Student: How does a binder grip a surface that is rich in greasy, flexible methionines yet bordered by acidic side chains? That is the problem at this site on a chemotaxis phosphatase CheX-like domain-containing protein from Alicyclobacillaceae.

The target is: MHAQIIVPFLESAQQVLQMMTPAAMTPGTVTSATPDLQMHHVWIRIDLKGHMDGQVAFGLSPEMALKIASAMMGGFELSAFDEMSQSAIAELANMISGNACMQLSNSGFNFDITPPRVQVGDTITQPAQEIAYAVPLELQEMGIMEIKLLVE

The starting minibinder, 92 residues long, is: EDIEELIEELERRIRRVEEDDDADEEEFVELFREFLRVLRYFIYEYLRVENDEDASEDDEERLRELKEDLKELQEELVELISDYFERRKERR

This is the structural model for those sequences.
């Protein structure tokens, strides 16, 4: 059942992002994979506690992160990944995850979530021996966001 | 959490900061964070009503009005932030 938990996060990402940007969105398929996303430079991680323990993570390039943050500011151009940009991306992850958890609760799966943590860097170290599921979400002309579910 | 009250309070805060020639970056970042929080509550309410087959026309009209209020607030906040960063660049 754990692979099914990621679907509401993908659906929620589409619902929330469509309110922020007119970009066309193309969801990919859910896969079992290693969570190694060294090509992604920004990660937002949110712990899940309840029906299962784990983590949802959103990975995107810094350029994509800036474009999304700009969209959340009505198109105001952001030139650096500063405190405002990080606040916007953290809040986006919070919006997506909170909405996904509400959908999951309606299906009988209850979770609490933690405040998002933004990690900026070249490499994200993943916990050993976690099971990971991933699904890409492409936003036209902005890039690909990767949504991962890490199961403890 | 009454979204209408949150919007009104944020509008008042924006006006206070707009009139404060000595407002620093932290005040602008906090205004932006408050806007994001209000936007989150609006998005949750919007999605709740969208998924509710029994939602009333009054609910839908309320959300339409809130969306316009938030758009105007966003434009005002962005203009304020843009002016602050332009002034900061000139001093550097």
């Amino acid at each position: 059942m754990h692979a099914q938990i990621i679907v509401p996060f993908l659906e929620s990402a589409q619902q929330v992002l469509q309110m922020m940007t007119p970009a066309a969105m193309t969801p990919g398929t859910v896969t079992s994979a290693t969570p190694d996303l060294q090509m992604h430079h920004v990660w937002i991680r949110i712990d899940l506690k309840g029906h299962m323990d784990g983590q949802v993570a959103f990975g995107l390039s810094p350029e994509m992160a800036l474009k999304i943050a700009s969209a959340m500011m009505g198109g105001f151009e952001l030139s650096a990944f500063d405190e405002m940009s990080q606040s916007a991306i953290a809040e986006l992850a919070n919006m997506i995850s909170g909405n996904a958890c509400m959908q999951l609760s309606n299906s009988g799966f209850n979770f609490d979530i933690t405040p998002p943590r933004v990690q900026v860097g070249d490499t994200i170290t993943q916990p050993a021996q976690e099971i990971a599921y991933a699904v890409p979400l492409e936003l036209q002309e902005m890039g690909i966001m990767e949504i991962k579910l890490l199961v403890e | 959490e009454d979204i209408e009250e949150l919007i009104e309070e944020l509008e008042r805060r924006i006006r206070r900061v707009e009139e404060d020639d000595d407002a620093d970056e932290e005040e602008f970042v906090e205004l932006f964070r408050e806007f994001l929080r209000v936007l989150r509550y609006f998005i949750y309410e919007y999605l709740r009503v969208e998924n509710d087959e029994d939602a009333s026309e009054d609910d839908e009209e309320r959300l339409r009005e809130l969306k316009e209020d938030l758009k105007e607030l966003q434009e005002e906040l962005v203009e304020l932030i843009s002016d602050y960063f332009e002034r900061r660049k000139e001093r550097r």

Tutor: Its second and third helices face the site. All the structures and outcomes we discuss are computed, with the interface assessed in a model and nothing measured. Each design is compared with the baseline, the best so far. Mutations are always in the binder, and the partners they touch belong to the target.

Student: Take isoleucine in place of Val29, lysine in place of Arg33, histidine in place of Gln74 and leucine in place of Phe85. Val29 and Phe85 touch target Met84, Arg33 pairs with Glu83, and Gln74 hydrogen-bonds to the Met72 backbone.

Tutor: That design ranks far lower. It has no reliably predicted binding position, so the contacts cannot tell us which mutation is responsible.

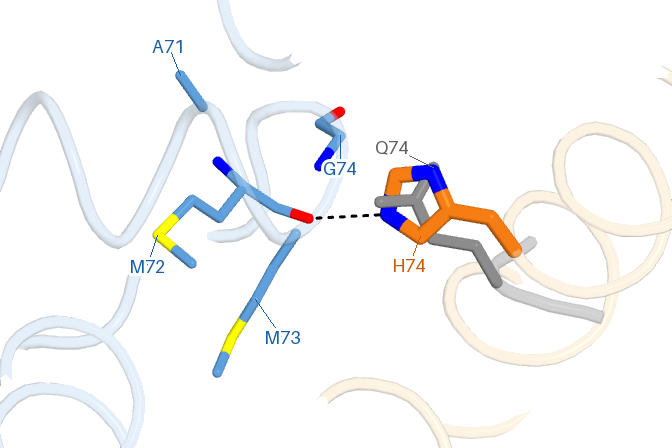
Histidine in place of Gln74 near target Met72, Met73 and Gly74, with the old side chain gray, the new one orange and target residues blue. Here and below, any dashes link polar atoms that lie close in one sampled model; the text goes by what most predictions agree on, which may be fewer bonds.

Student: What about leucine in place of Ile81, which rests against target Met84?

Tutor: It is predicted to be harmless, with no real gain. Leucine keeps Met84 and reaches Phe76, while binder Ser82 loses Phe76. The two isomers probably provide similar nonpolar cover.

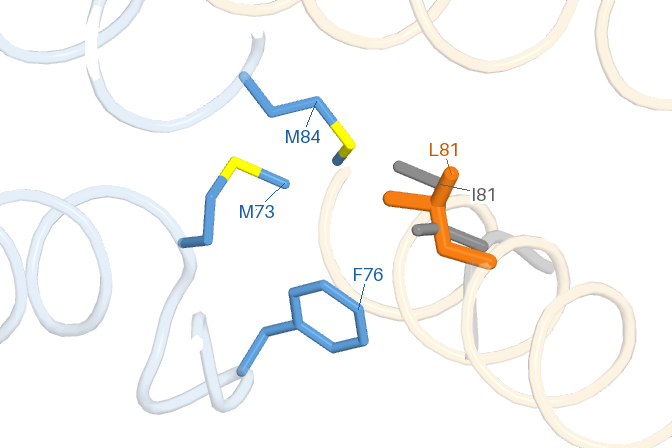
Leucine in place of Ile81, with target Met73, Phe76 and Met84.

Student: And phenylalanine in place of Tyr46, which lies against target Met19?

Tutor: Predicted affinity hardly moves. The ring still meets Met19, suggesting that the hydroxyl contributes little.

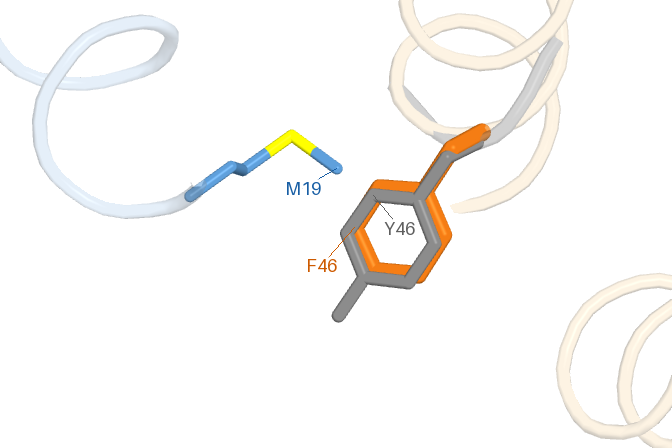
Phenylalanine in place of Tyr46, with target Met19.

Student: Ile43 touches target Met19 and Met95. What does tyrosine in its place do?

Tutor: This is computed to be strongly unfavorable. Tyrosine adds Met20, but binder Leu47 loses Gln15. The ring may be too bulky to let the helix settle, and its hydroxyl is a poor match for methionines. Touching more does not mean fitting better.

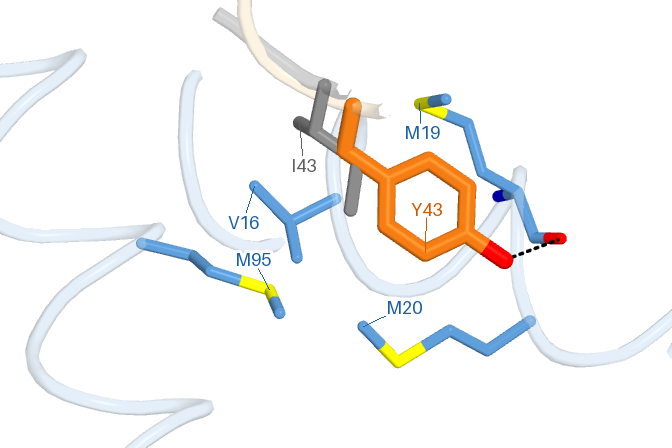
Tyrosine in place of Ile43, among target Val16, Met19, Met20 and Met95.

Student: Suppose we have tyrosine in place of Glu25, which has no consistent partner on the target.

Tutor: Predicted affinity increases, and this becomes the baseline. Tyr25 hydrogen-bonds to target Asp82 and leans on Met84, while binder Phe85 shifts from Met84 to Phe76. Tyrosine plausibly suits this border because it offers a donor to the acid and a ring to the methionine. Removing a negative charge may also help, although binder Glu26 now sits near target Glu83.

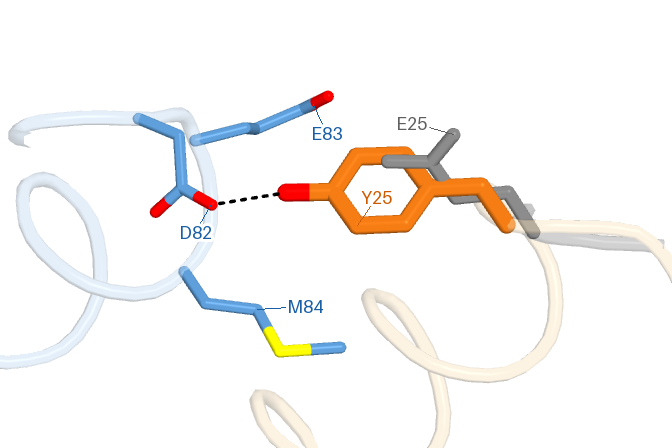
Tyrosine in place of Glu25, with target Asp82, Glu83 and Met84.

Student: Now leucine in place of Val29, which touches target Glu83 and Met84?

Tutor: It ranks about level, so valine stays. Leucine keeps both partners, but the Tyr25 hydrogen bond and Arg33's salt bridge to target Glu83 disappear. Either those bonds count for little individually or the larger side chain compensates.

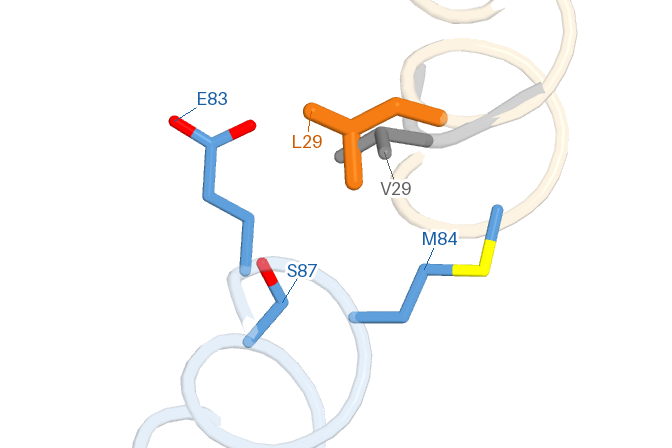
Leucine in place of Val29, with target Glu83, Met84 and Ser87.

Student: Consider phenylalanine in place of Leu39, tryptophan in place of Ile43, phenylalanine in place of Ser82 and tyrosine in place of Phe85. Leu39 meets target Met20 and Met95, Ile43 meets Met19 and Met95, and the other two meet Phe76.

Tutor: Predicted affinity decreases sharply. Trp43 spreads to target Gln15, Val16 and Asn99, Phe39 adds Met19, and Tyr85 bonds to Asp82. Yet binder Leu47 again loses Gln15, and Tyr25 loses Met84. Crowding at 43 would fit the earlier tyrosine result, though tryptophan is not isolated here.

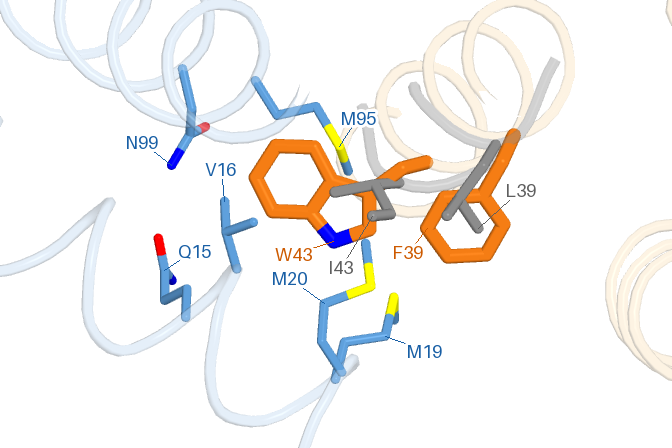
Tryptophan in place of Ile43 and phenylalanine in place of Leu39, with target Met19, Met20 and Met95.

Student: How about alanine in place of Tyr25, histidine in place of Leu36, phenylalanine in place of Tyr44 and phenylalanine in place of Ile81? Besides Tyr25's contacts, this involves Leu36's with target Ser87 and Glu91, Tyr44's hydrogen bond to the Asn94 backbone, and Ile81's hold on Phe76 and Met84.

Tutor: The combination is predicted to be very harmful. Ala25 loses its partners, and Phe44 retains only target Met102. His36 bonds to the Met72 backbone, and Phe81 keeps the old contacts. Giving up Tyr25 probably costs something, but the blame cannot be divided.

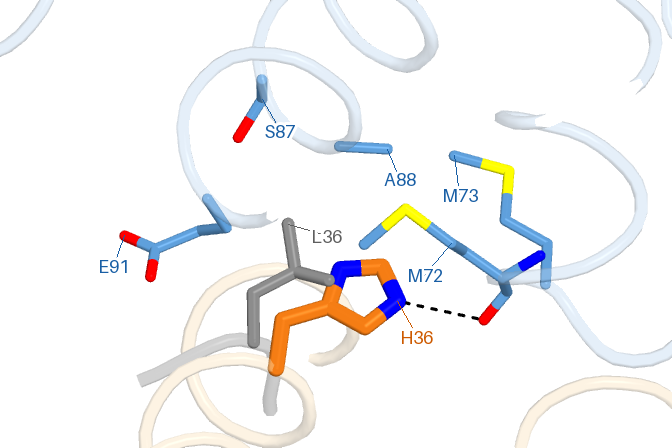
Histidine in place of Leu36, with target Met72, Met73, Ser87, Ala88 and Glu91.

Student: Phe32 sits among target Met73, Met84 and Ala88. What happens with tyrosine in its place?

Tutor: The design ranks lower. The ring keeps those partners, while binder Tyr25 loses Met84. The likely cost is putting a hydroxyl in a nonpolar pocket with no hydrogen bond in return.

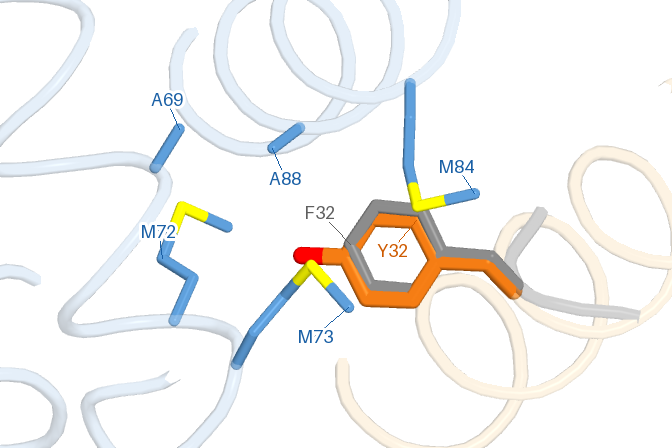
Tyrosine in place of Phe32, with target Met72, Met73, Met84 and Ala88.

Student: Take methionine in place of Phe28, valine in place of Phe32, phenylalanine in place of Tyr46 and arginine in place of Ser82. Phe28 only grazes target Met84, Phe32 occupies that pocket, Tyr46 touches Met19 and Ser82 touches Phe76.

Tutor: Together they are computed to be neutral, and none is kept. Val32 loses target Ala88 but holds both methionines, and the other contacts at the mutated positions persist. In this company, at least, position 32 seems to need nonpolar character more than a ring.

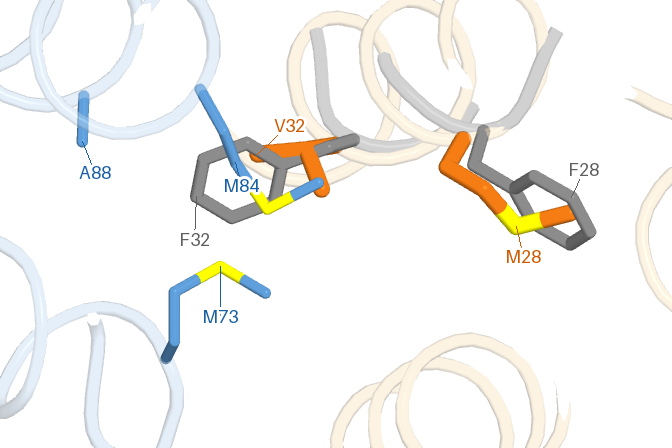
Valine in place of Phe32 and methionine in place of Phe28, with target Met73, Met84 and Ala88.

Student: What about phenylalanine in place of Leu36, valine in place of Ile43, serine in place of Ala55 and arginine in place of Phe85? Leu36 touches target Ser87 and Glu91, Ile43 Met19 and Met95, and Phe85 Phe76. Ala55, in a loop, has no regular partner.

Tutor: This design ranks higher, and all four mutations enter the baseline. Phe36 extends to target Met72, Met73 and Ala88. Arg85 stays against Phe76 and hydrogen-bonds to the Glu77 backbone. Val43 keeps only Met19, and Ser55 remains unengaged. Better filling at 36 and the new bond at 85 are plausible reasons, but neither is tested alone.

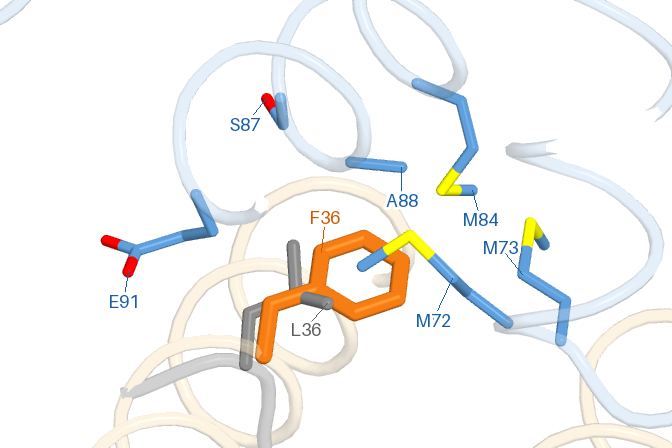
Phenylalanine in place of Leu36, with target Met72, Met73, Ser87, Ala88 and Glu91.

Student: Suppose we add asparagine in place of Glu26, arginine in place of Tyr46, proline in place of Val78 and methionine in place of Arg85. Glu26 is near target Glu83, Tyr46 touches Met19, Val78 touches Phe76, and Arg85 has those new contacts.

Tutor: Predicted affinity decreases. Asn26 removes the like-charge pairing and Arg46 keeps Met19, but Met85 lets go of the target. Pro78 still touches Phe76, though proline lacks the backbone NH that a helix relies on. The lost anchor or a disturbed helix could be responsible.

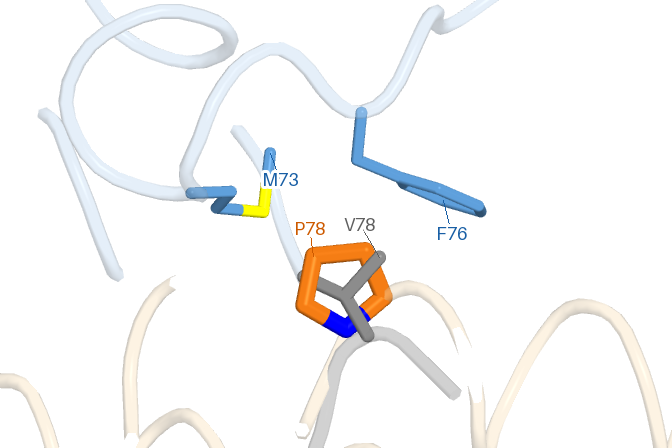
Proline in place of Val78, with target Met73 and Phe76.

Student: On this baseline Ile81 touches only target Phe76. How does leucine in its place fare here?

Tutor: Again it ranks about the same. Leucine adds Met84, and binder Arg40 regains close packing with Glu91, but neither seems to matter much.

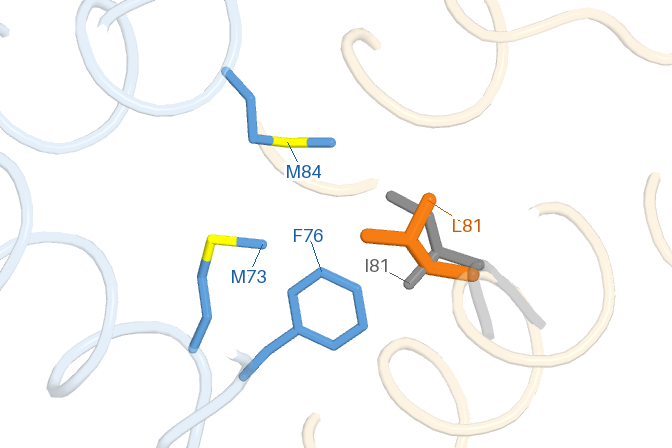
Leucine in place of Ile81, beside target Met73, Phe76 and Met84.

Student: Consider tyrosine in place of Phe36, lysine in place of Arg37, tryptophan in place of Ile81 and tyrosine in place of Ser82. Phe36 spans from target Met72 to Glu91, Arg37 brushes Glu91, Ile81 touches Phe76 and Ser82 skims it.

Tutor: The set is computed to be highly unfavorable. Tyr36 bonds to the target's Met84 backbone but loses Met72, while Lys37 stays marginal. Trp81 and Tyr82 both press on Phe76. A buried hydroxyl or excess bulk might explain it, though the contacts do not settle the matter.

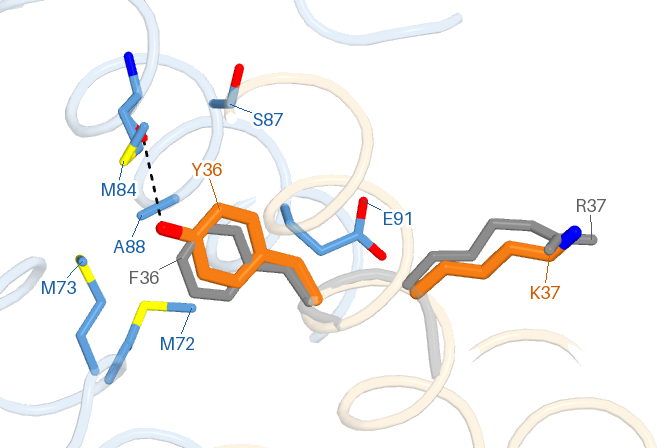
Tyrosine in place of Phe36 and lysine in place of Arg37, with target Met72, Met84 and Glu91.

Student: And glutamine in place of Asn51, which just reaches target Gln15?

Tutor: Predicted affinity is essentially unchanged. Glutamine only brushes Gln15 and Gln103, so the position is probably too peripheral to matter.

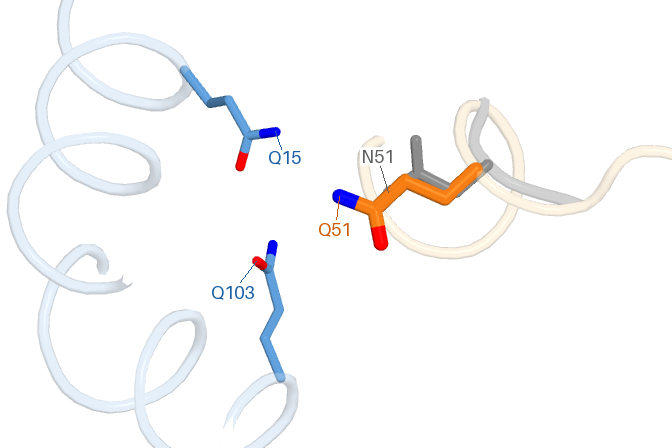
Glutamine in place of Asn51, with target Gln15 and Gln103.

Student: Take lysine in place of Val29, methionine in place of Phe36, threonine in place of Val78 and alanine in place of Ser82. Val29 touches target Glu83 and Met84, Phe36 has its broad patch, Val78 meets Phe76 and Ser82 skims it.

Tutor: This is predicted to be harmful. Lys29 gains a salt bridge to target Glu83, Thr78 adds Met73, and Ala82 remains marginal. However, Met36 loses Ser87, as does binder Arg33. A flexible chain may fill the space at 36 less well than a ring, though the other mutations could contribute.

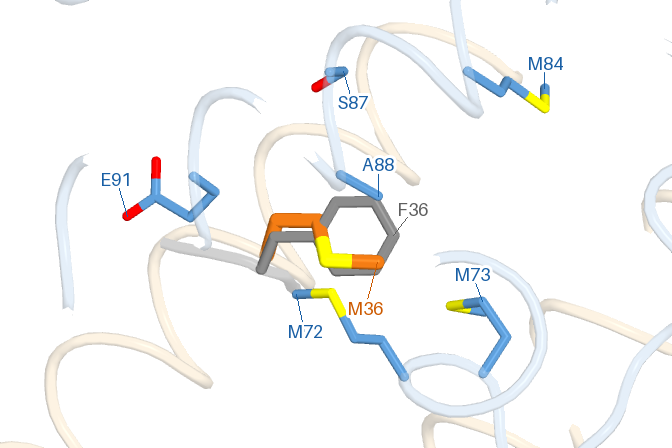
Methionine in place of Phe36, with target Met72, Met73, Ser87, Ala88 and Glu91.

Student: Arg40 forms a salt bridge with target Glu91 and lies along Asn94 and Met95. What about glycine in its place?

Tutor: The design ranks level with the baseline, which stays. Glycine makes almost no contact, and binder Tyr44 loses its bond to Asn94. Meanwhile binder Val43, Leu47 and Arg48 pick up Met95, Asn99 and Met102 respectively. That repacking may offset the losses.

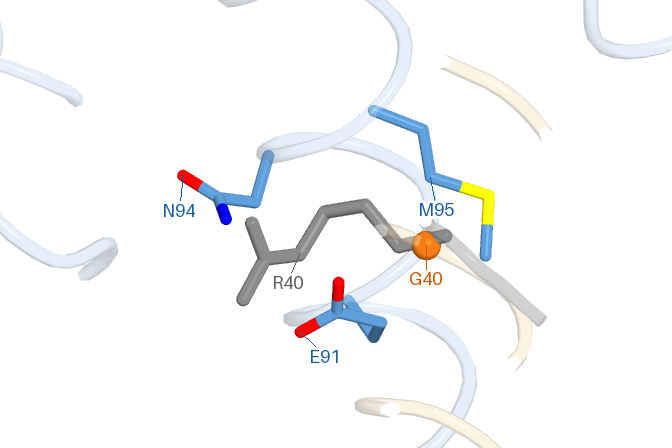
Glycine in place of Arg40, with target Glu91, Asn94 and Met95.

Student: Arg33 pairs with target Glu83 and hydrogen-bonds to Ser87. What does glutamine in its place do?

Tutor: It is computed to be neutral and is not kept. Glutamine preserves the Ser87 bond without the salt bridge. The charge pair probably adds little, as is common where water competes for both partners.

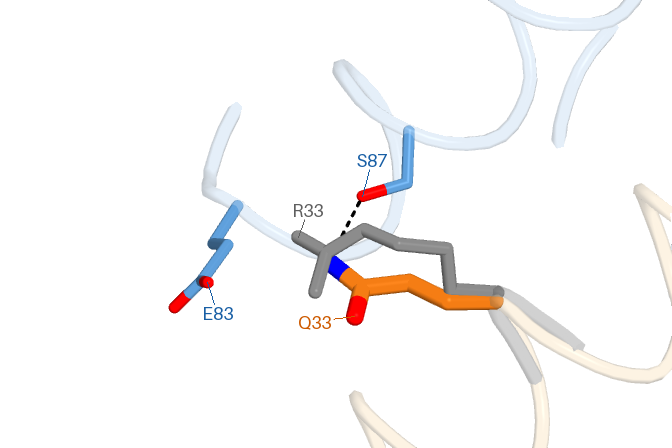
Glutamine in place of Arg33, with target Glu83 and Ser87.

Student: Which design is best overall?

Tutor: The one carrying Tyr25, Phe36, Val43, Ser55 and Arg85. It ranks higher than the start, and its interface is confidently predicted.

Its sequence is: EDIEELIEELERRIRRVEEDDDADYEEFVELFREFFRVLRYFVYEYLRVENDEDSSEDDEERLRELKEDLKELQEELVELISDYRERRKERR

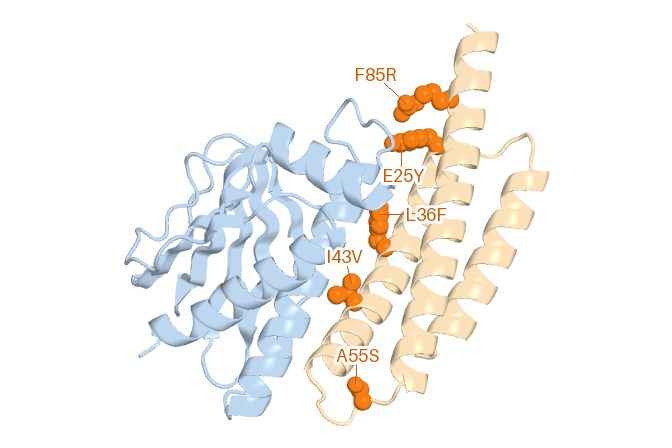
The final complex, with the target pale blue, the binder pale orange and the side chains that differ from the start as orange spheres.

Student: So what does this target want from a binder?

Tutor: The predictions favor well-fitted nonpolar side chains over the methionines, with hydrogen bonds at the borders. Binder Phe32 and Phe36 cover the patch around target Met73. Leu39, a compact aliphatic residue at 43, a ring at 46 and Leu47 cover the patch around Met19 and Met95. Val78 and isoleucine or leucine at 81 meet Phe76.

At the borders, tyrosine at 25, facing target Asp82 and Met84, is the one gain traced to a single mutation. Phe36 and Arg85 are favored as part of a group. Binder Tyr44, Gln74 and Arg85 bond to the target's backbone, though their separate worth is uncertain, and the salt bridges from Arg33 and Arg40 each appear dispensable.

The predictions argue against large rings at 43 and a hydroxyl at 32. Less directly, they discourage polar rings at 36, proline at 78 and piling aromatic bulk around 81 and 82.